# Fitting a nanobody to a bacterial Hpt domain

The site on this bacterial Hpt domain-containing protein poses a mixed chemical problem. Its helices display hydrophobic side chains, which favor burial, beside acidic ones, which are costly to bury without a polar partner.

Target sequence: MDLKELGENLGLELDEFVEIVKLFVSTADSDIEKIKNAIWKKDAESASEAAHSLKGSAGNLGFMEMSDIALNAEKNASDNNLTGFEDVTKILTEKLNEVKSLLQKL

Starting nanobody (VHH): EVQLVESGGGLVQAGGSLRLSCAASGSVSRILTSGWYRQAPGKQRVVVASILVPGNIDYSNSVKGRFTISRDNAKNTVYLQMNSLKPEDTAVYYCWLLLRRQGEYWGQGTQVTVSS

Every structure and binding effect described here comes from computation, not experiment. Numbering is sequential along each chain, with no antibody scheme.

Each round mutates the nanobody and compares it with the parent, the best design so far. The parent changes only when a variant beats it.

## Round 1

Q: Is Arg30Asn with Leu98Ile an upgrade over the parent for binding?

A: No, it is predicted to be a large downgrade. In the parent, Arg30 in CDR1 forms a salt bridge with target Glu16, and Leu98 in CDR3 rests against target Glu19, Ile20 and Leu23. The variant cannot be placed reliably, so lost charge and altered branching are only possible causes.

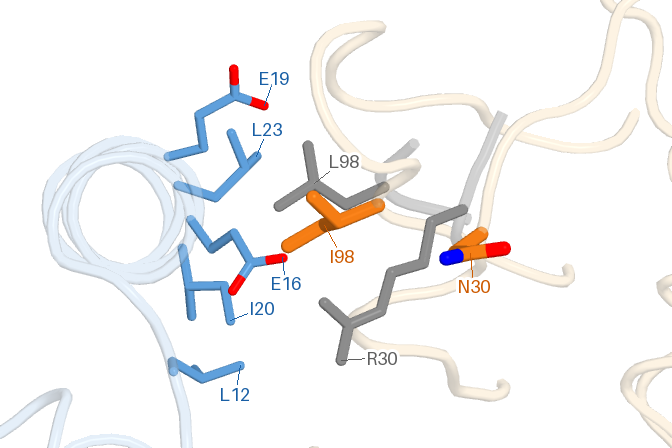
Leu98Ile and Arg30Asn near target Glu16, Glu19, Ile20 and Leu23, with old side chains gray, new ones orange and target residues blue. The close-ups each come from a single predicted structure, whose polar contacts are dashed; the text counts only contacts that most of the models share.

## Round 2

Q: Does Leu98Ile with Gly103Asp improve complementarity at the interface?

A: No, predicted binding worsens greatly. Binder Gly103 has no stable contact to lose, and the variant's placement is uncertain. Isoleucine branches closer to the backbone than leucine and may fit the target helix poorly, while aspartate adds negative charge to a binder facing an acidic site.

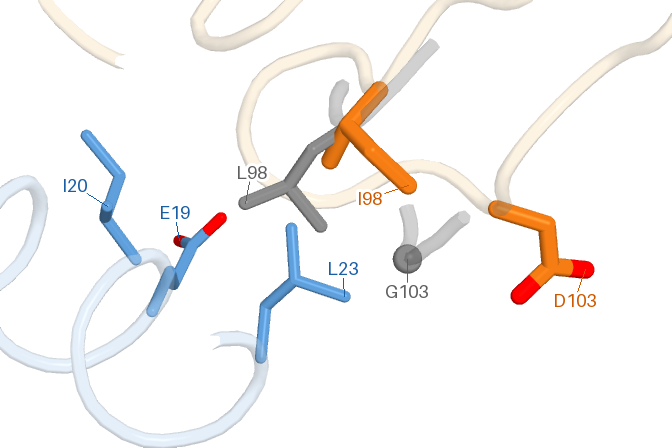
Leu98Ile and Gly103Asp with target Glu19, Ile20 and Leu23.

## Round 3

Q: Is Leu32Tyr with Leu52Tyr affinity-enhancing, affinity-reducing or affinity-neutral?

A: Strongly affinity-reducing, as modelled. The parent's Leu32 in CDR1 lies against target Glu16, Glu19 and Ile20, and its Leu52 in CDR2 meets target Ile20, Asn60 and Leu61. No dependable complex emerges. Either tyrosine might crowd the site or bury an unpaired hydroxyl.

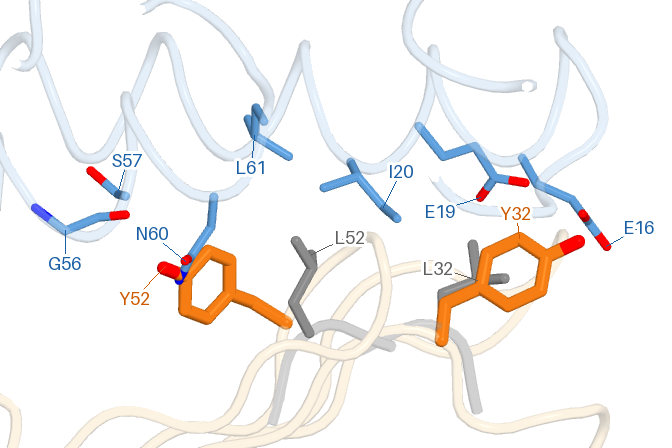
Leu52Tyr and Leu32Tyr, overlaid on the parent's pose, near target Glu16, Ile20, Asn60 and Leu61.

## Round 4

Q: Is the variant with Leu32His and Arg101Ser likely to gain or lose affinity?

A: It is predicted to lose a great deal. Binder Arg101 makes a salt bridge to target Asp15 and a backbone hydrogen bond to target Glu19. Serine cannot supply that charge, and histidine is more polar than Leu32. Both could matter, though the new contacts are unresolved.

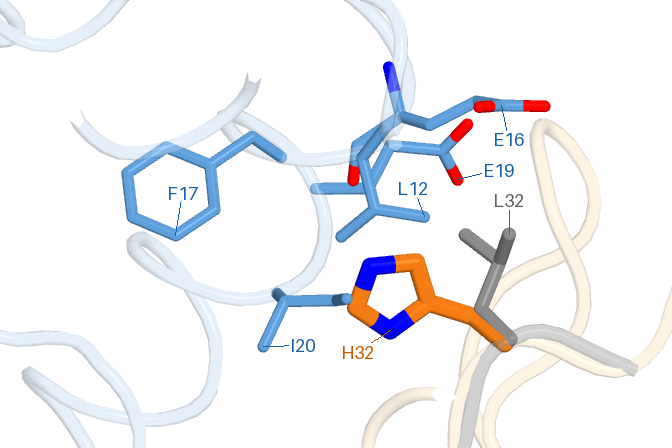
Leu32His, overlaid on the parent's pose, near target Glu16, Glu19 and Ile20.

## Round 5

Q: Would the nanobody bind better or worse after Asp58Ser and Arg101Asn?

A: Worse, the prediction says. Binder Asp58 only grazes target His52, Gly56 and Asn60, so losing the Arg101 salt bridge to target Asp15 seems the likelier cause. There is no trustworthy pose to check this against.

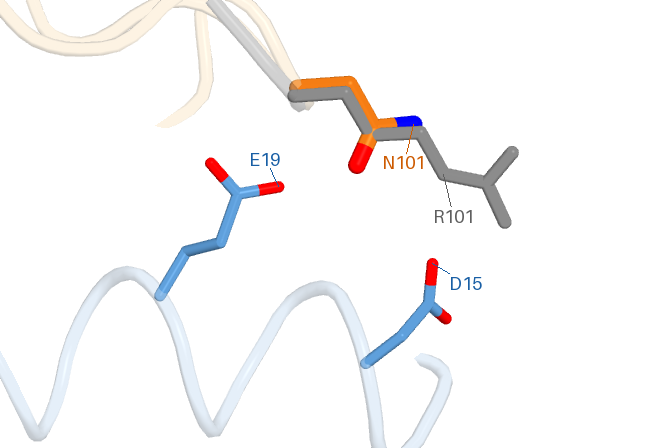
Arg101Asn with target Asp15 and Glu19.

## Round 6

Q: Is Leu99Phe with Gly103Leu an upgrade over the parent?

A: No, it is a computed downgrade. Binder Leu99 just brushes target Glu19, Gly103 has no lasting partner, and the variant's position is unclear. The contacts do not explain this loss.

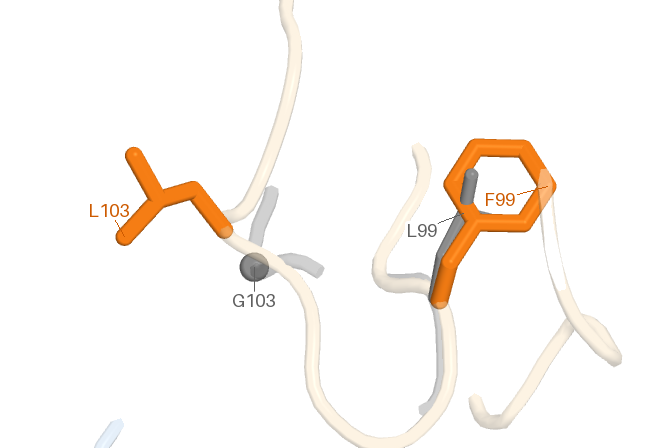
Leu99Phe and Gly103Leu, with no target residue near enough to draw.

## Round 7

Q: Does Thr33Ile with Arg100Pro improve the fit to the target?

A: No, modelled binding worsens. In the parent, Thr33 touches target Ile20, while Arg100 forms salt bridges with target Asp15 and Glu16. Proline removes that charge and restricts the backbone, which may distort CDR3, although the variant yields no reliable arrangement.

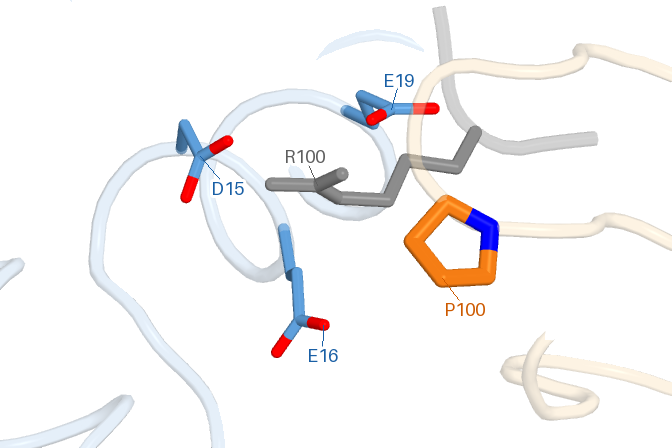
Arg100Pro with target Asp15, Glu16 and Glu19.

## Round 8

Q: Does Thr33Ile with Leu98Phe count as affinity-enhancing, affinity-reducing or affinity-neutral?

A: Affinity-enhancing, by prediction, and it becomes the parent. Binder Ile33 still meets target Ile20, and Phe98 keeps leucine's partners, target Glu19, Ile20 and Leu23. Larger nonpolar side chains plausibly cover this patch more fully, though neither mutation is tested alone. Elsewhere, binder Asp58 gains a hydrogen bond to target Asn60, and binder Tyr59 loses its backbone hydrogen bond to target His52.

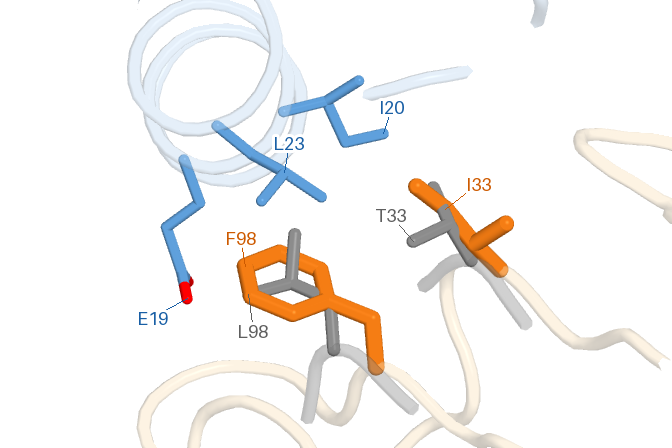
Leu98Phe and Thr33Ile with target Glu19, Ile20 and Leu23.

## Round 9

Q: Is affinity likely to rise or fall with Val53Leu and Phe98Arg?

A: It is expected to fall sharply. The parent's Val53 sits against target Leu12, where leucine might be too long. Arg98 could in principle pair with target Glu19, but would also bring charge to hydrophobic Ile20 and Leu23. No credible pose separates these ideas.

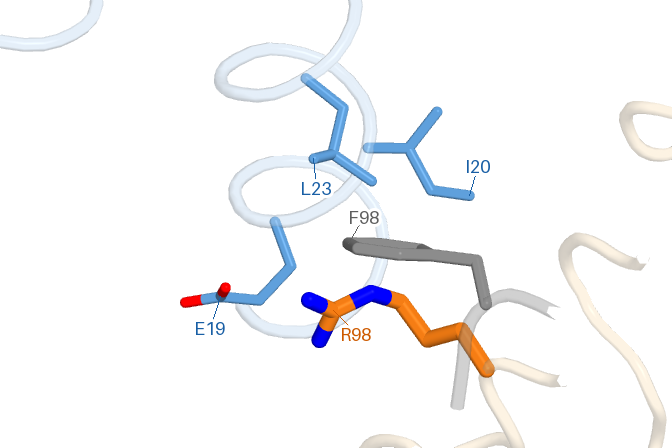
Phe98Arg with target Glu19, Ile20 and Leu23.

## Round 10

Q: Would binding be better or worse after Leu32Lys and Arg101Lys?

A: Far worse, as computed, with no settled binding geometry. Despite the nearby acids, binder Lys32 may be a poor cover for target Ile20. Lys101 keeps its charge but lacks arginine's flat guanidinium group, which pairs well with carboxylates like target Asp15.

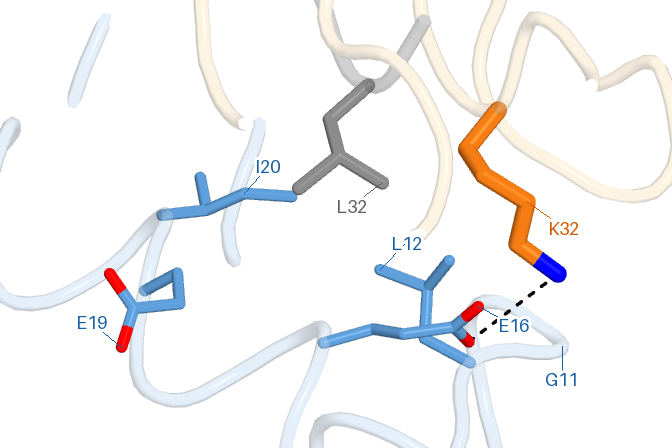
Leu32Lys near target Leu12, Glu16, Glu19 and Ile20.

## Round 11

Q: Is Leu32Asn with Phe98Asn an upgrade for binding?

A: No, it is a steep predicted downgrade. Both parent side chains lean on target Ile20, and small polar amides probably cannot replace that hydrophobic cover. Where the variant would sit is uncertain.

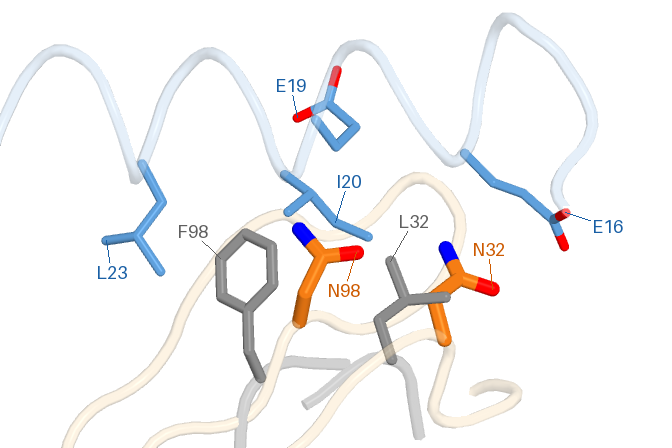
Phe98Asn and Leu32Asn with target Glu16, Glu19, Ile20 and Leu23.

## Round 12

Q: Does Leu52Phe with Arg100Ser improve complementarity?

A: Yes, predicted binding improves, and both mutations are carried forward. Where the parent's Leu52 meets target Ile20 and Asn60, Phe52 also reaches Leu10 and Leu61. Binder Ser100 trades arginine's salt bridges for a hydrogen bond to target Glu16, and binder Arg101 now lies against Glu16 and pairs with its charge. Binder Leu32 loses contact with target Glu16 and Glu19. The gain could come from the ring, the rearranged polar contacts or both.

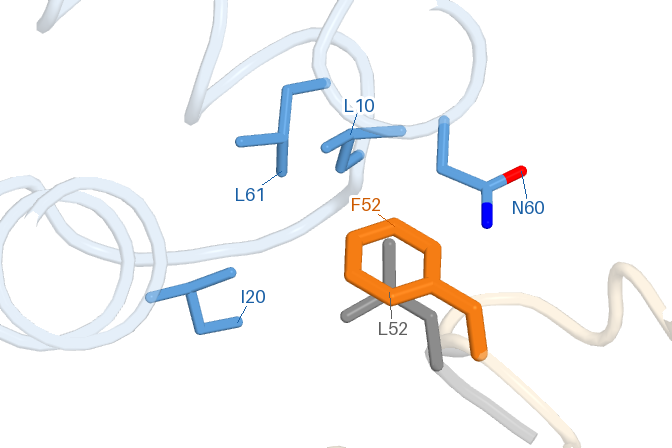
Leu52Phe with target Leu10, Ile20, Asn60 and Leu61.

## Round 13

Q: Is Ile33Leu with Asn56Leu affinity-enhancing, affinity-reducing or affinity-neutral?

A: Affinity-reducing, in the model. Binder Leu33 presses on target Ile20, which Ile33 now only skims, and binder Leu32 regains target Glu16. However, Leu56 merely touches target Asn60, where Asn56 makes a hydrogen bond. Losing that bond may outweigh the added packing.

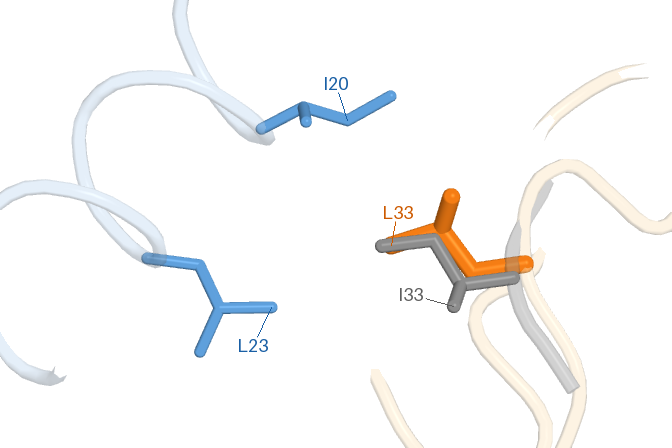
Ile33Leu with target Ile20 and Leu23.

## Round 14

Q: Is the variant with Leu32Asp and Val53Leu likely to gain or lose affinity?

A: A large loss is predicted. The parent's Leu32 and Val53 cover target Ile20 and Leu12, respectively. Aspartate would remove nonpolar surface and might be repelled by target Glu16 and Glu19. The variant has no convincing placement, and Leu53 may share the blame.

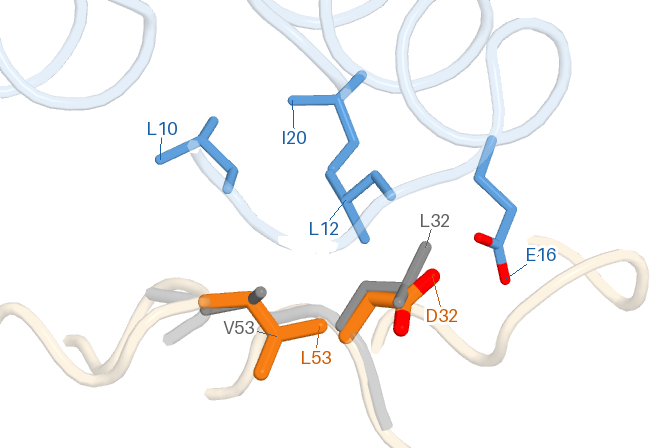
Leu32Asp and Val53Leu, overlaid on the parent's pose, with target Leu10, Leu12, Glu16 and Ile20.

## Round 15

Q: Would the nanobody bind better or worse after Phe52Leu and Asn56Val?

A: Worse, by prediction. Binder Leu52 keeps target Ile20 and Asn60 but loses Leu10 and Leu61, while Val56 touches Asn60 without the hydrogen bond. Binder Arg101 also stops resting on target Glu16. New contacts from binder Leu32 to Glu16 and binder Val53 to Leu10 apparently do not compensate.

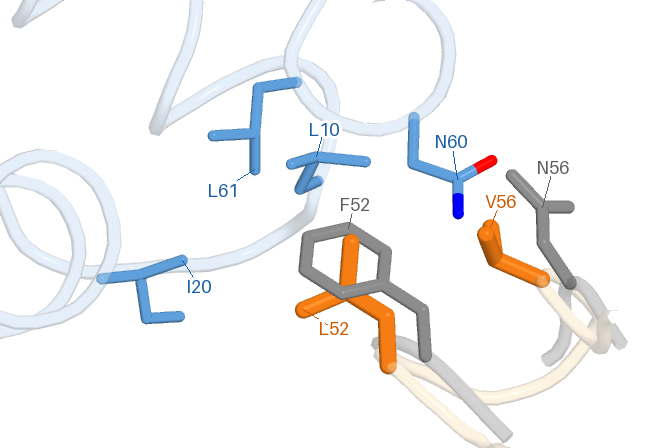
Phe52Leu and Asn56Val with target Leu10, Ile20, Asn60 and Leu61.

## Round 16

Q: Is Phe52Gln with Trp96Phe an upgrade over the parent?

A: No, it is a predicted sideways move, so the parent stays. Binder Gln52 retains target Asn60 but gives up Leu10, Ile20 and Leu61, while Phe96 meets target Leu23 as tryptophan does. The contacts do not explain why this lost packing is tolerated.

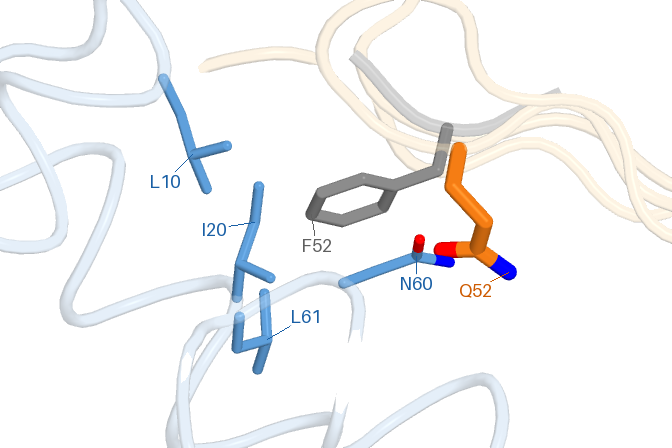
Phe52Gln with target Leu10, Ile20, Asn60 and Leu61.

## Round 17

Q: Does Val28Ile with Pro54Gly improve the interface?

A: Yes, computed binding improves, and this becomes the parent. Binder position 28 has no persistent contact before or after, and Gly54 gives up proline's faint touch on target Leu10. Contacts do not account for the gain. Glycine's flexibility might let CDR2 settle more comfortably, but either mutation could be responsible.

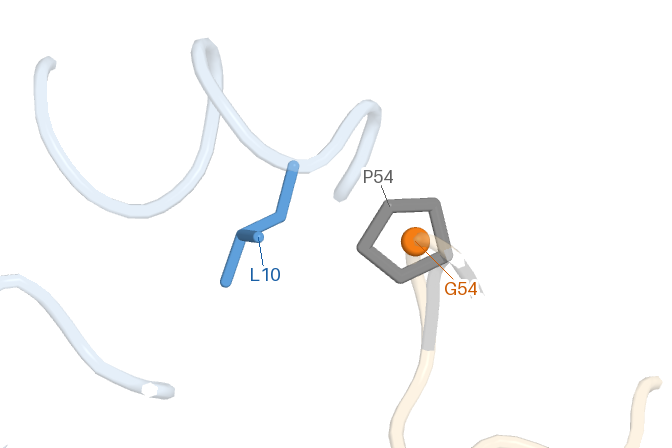
Pro54Gly with target Leu10.

## Round 18

Q: Is Phe52Leu with Arg101Gly affinity-enhancing, affinity-reducing or affinity-neutral?

A: Strongly affinity-reducing, as predicted. Binder Leu52 loses target Leu61. Gly101 keeps the backbone hydrogen bond to target Glu19 but forfeits the salt bridges to Asp15 and Glu16, and binder Ser100 also lets go of Glu16. Binder Leu32 regains target Glu16 and Glu19, and binder Asn56 shifts its hydrogen bond to the backbone of target Asn60. The drop exceeds that in round 15, suggesting that the lost charge pairing matters.

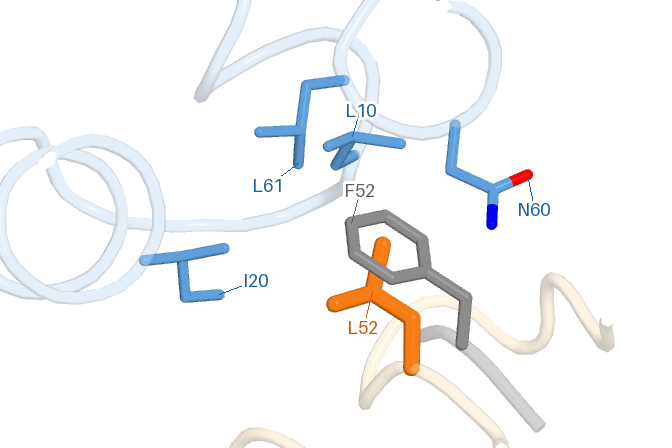
Phe52Leu with target Leu10, Ile20, Asn60 and Leu61.

## The resulting design

The best design comes from round 17 and is predicted to bind far better than the start, with a confidently modelled interface. It carries Val28Ile, Thr33Ile, Leu52Phe, Pro54Gly, Leu98Phe and Arg100Ser.

Final sequence: EVQLVESGGGLVQAGGSLRLSCAASGSISRILISGWYRQAPGKQRVVVASIFVGGNIDYSNSVKGRFTISRDNAKNTVYLQMNSLKPEDTAVYYCWLFLSRQGEYWGQGTQVTVSS

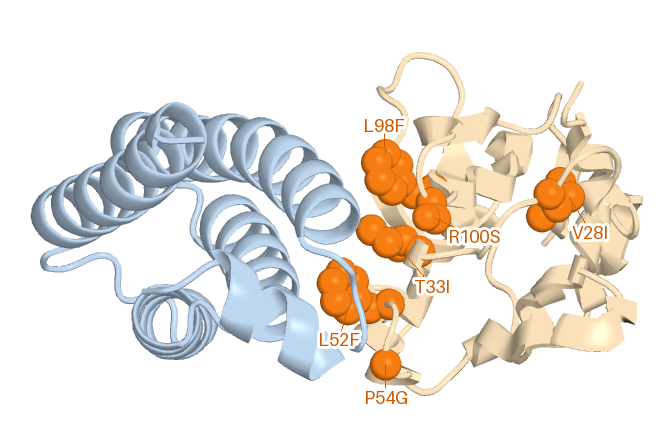
The final complex, with the target pale blue, the binder pale orange and side chains that differ from the start as orange spheres.

## What this target wants

Every mutation comes paired with another, so preferences at single positions are inferences.

The predictions favor hydrophobic cover for target Ile20 and Leu23, supplied by binder Leu32, Phe52, Trp96 and Phe98, with binder Val53 on target Leu12. Designs with phenylalanine at 52 outrank their leucine counterparts, but the ring is not essential, since glutamine holds level alongside Trp96Phe.

Around that patch they favor polar partners: binder Arg101 for target Asp15 and Glu16, Ser100 for target Glu16, and Asn56 for target Asn60. In the final model, binder Asp58 and Tyr59 also hydrogen-bond to target His52, and binder Arg30 to the backbone of target Gly11.

In the binder, the predictions argue against polar or charged replacements for Leu32, against isoleucine, arginine or asparagine at 98, against nonpolar replacements for Asn56, and against giving up Arg101.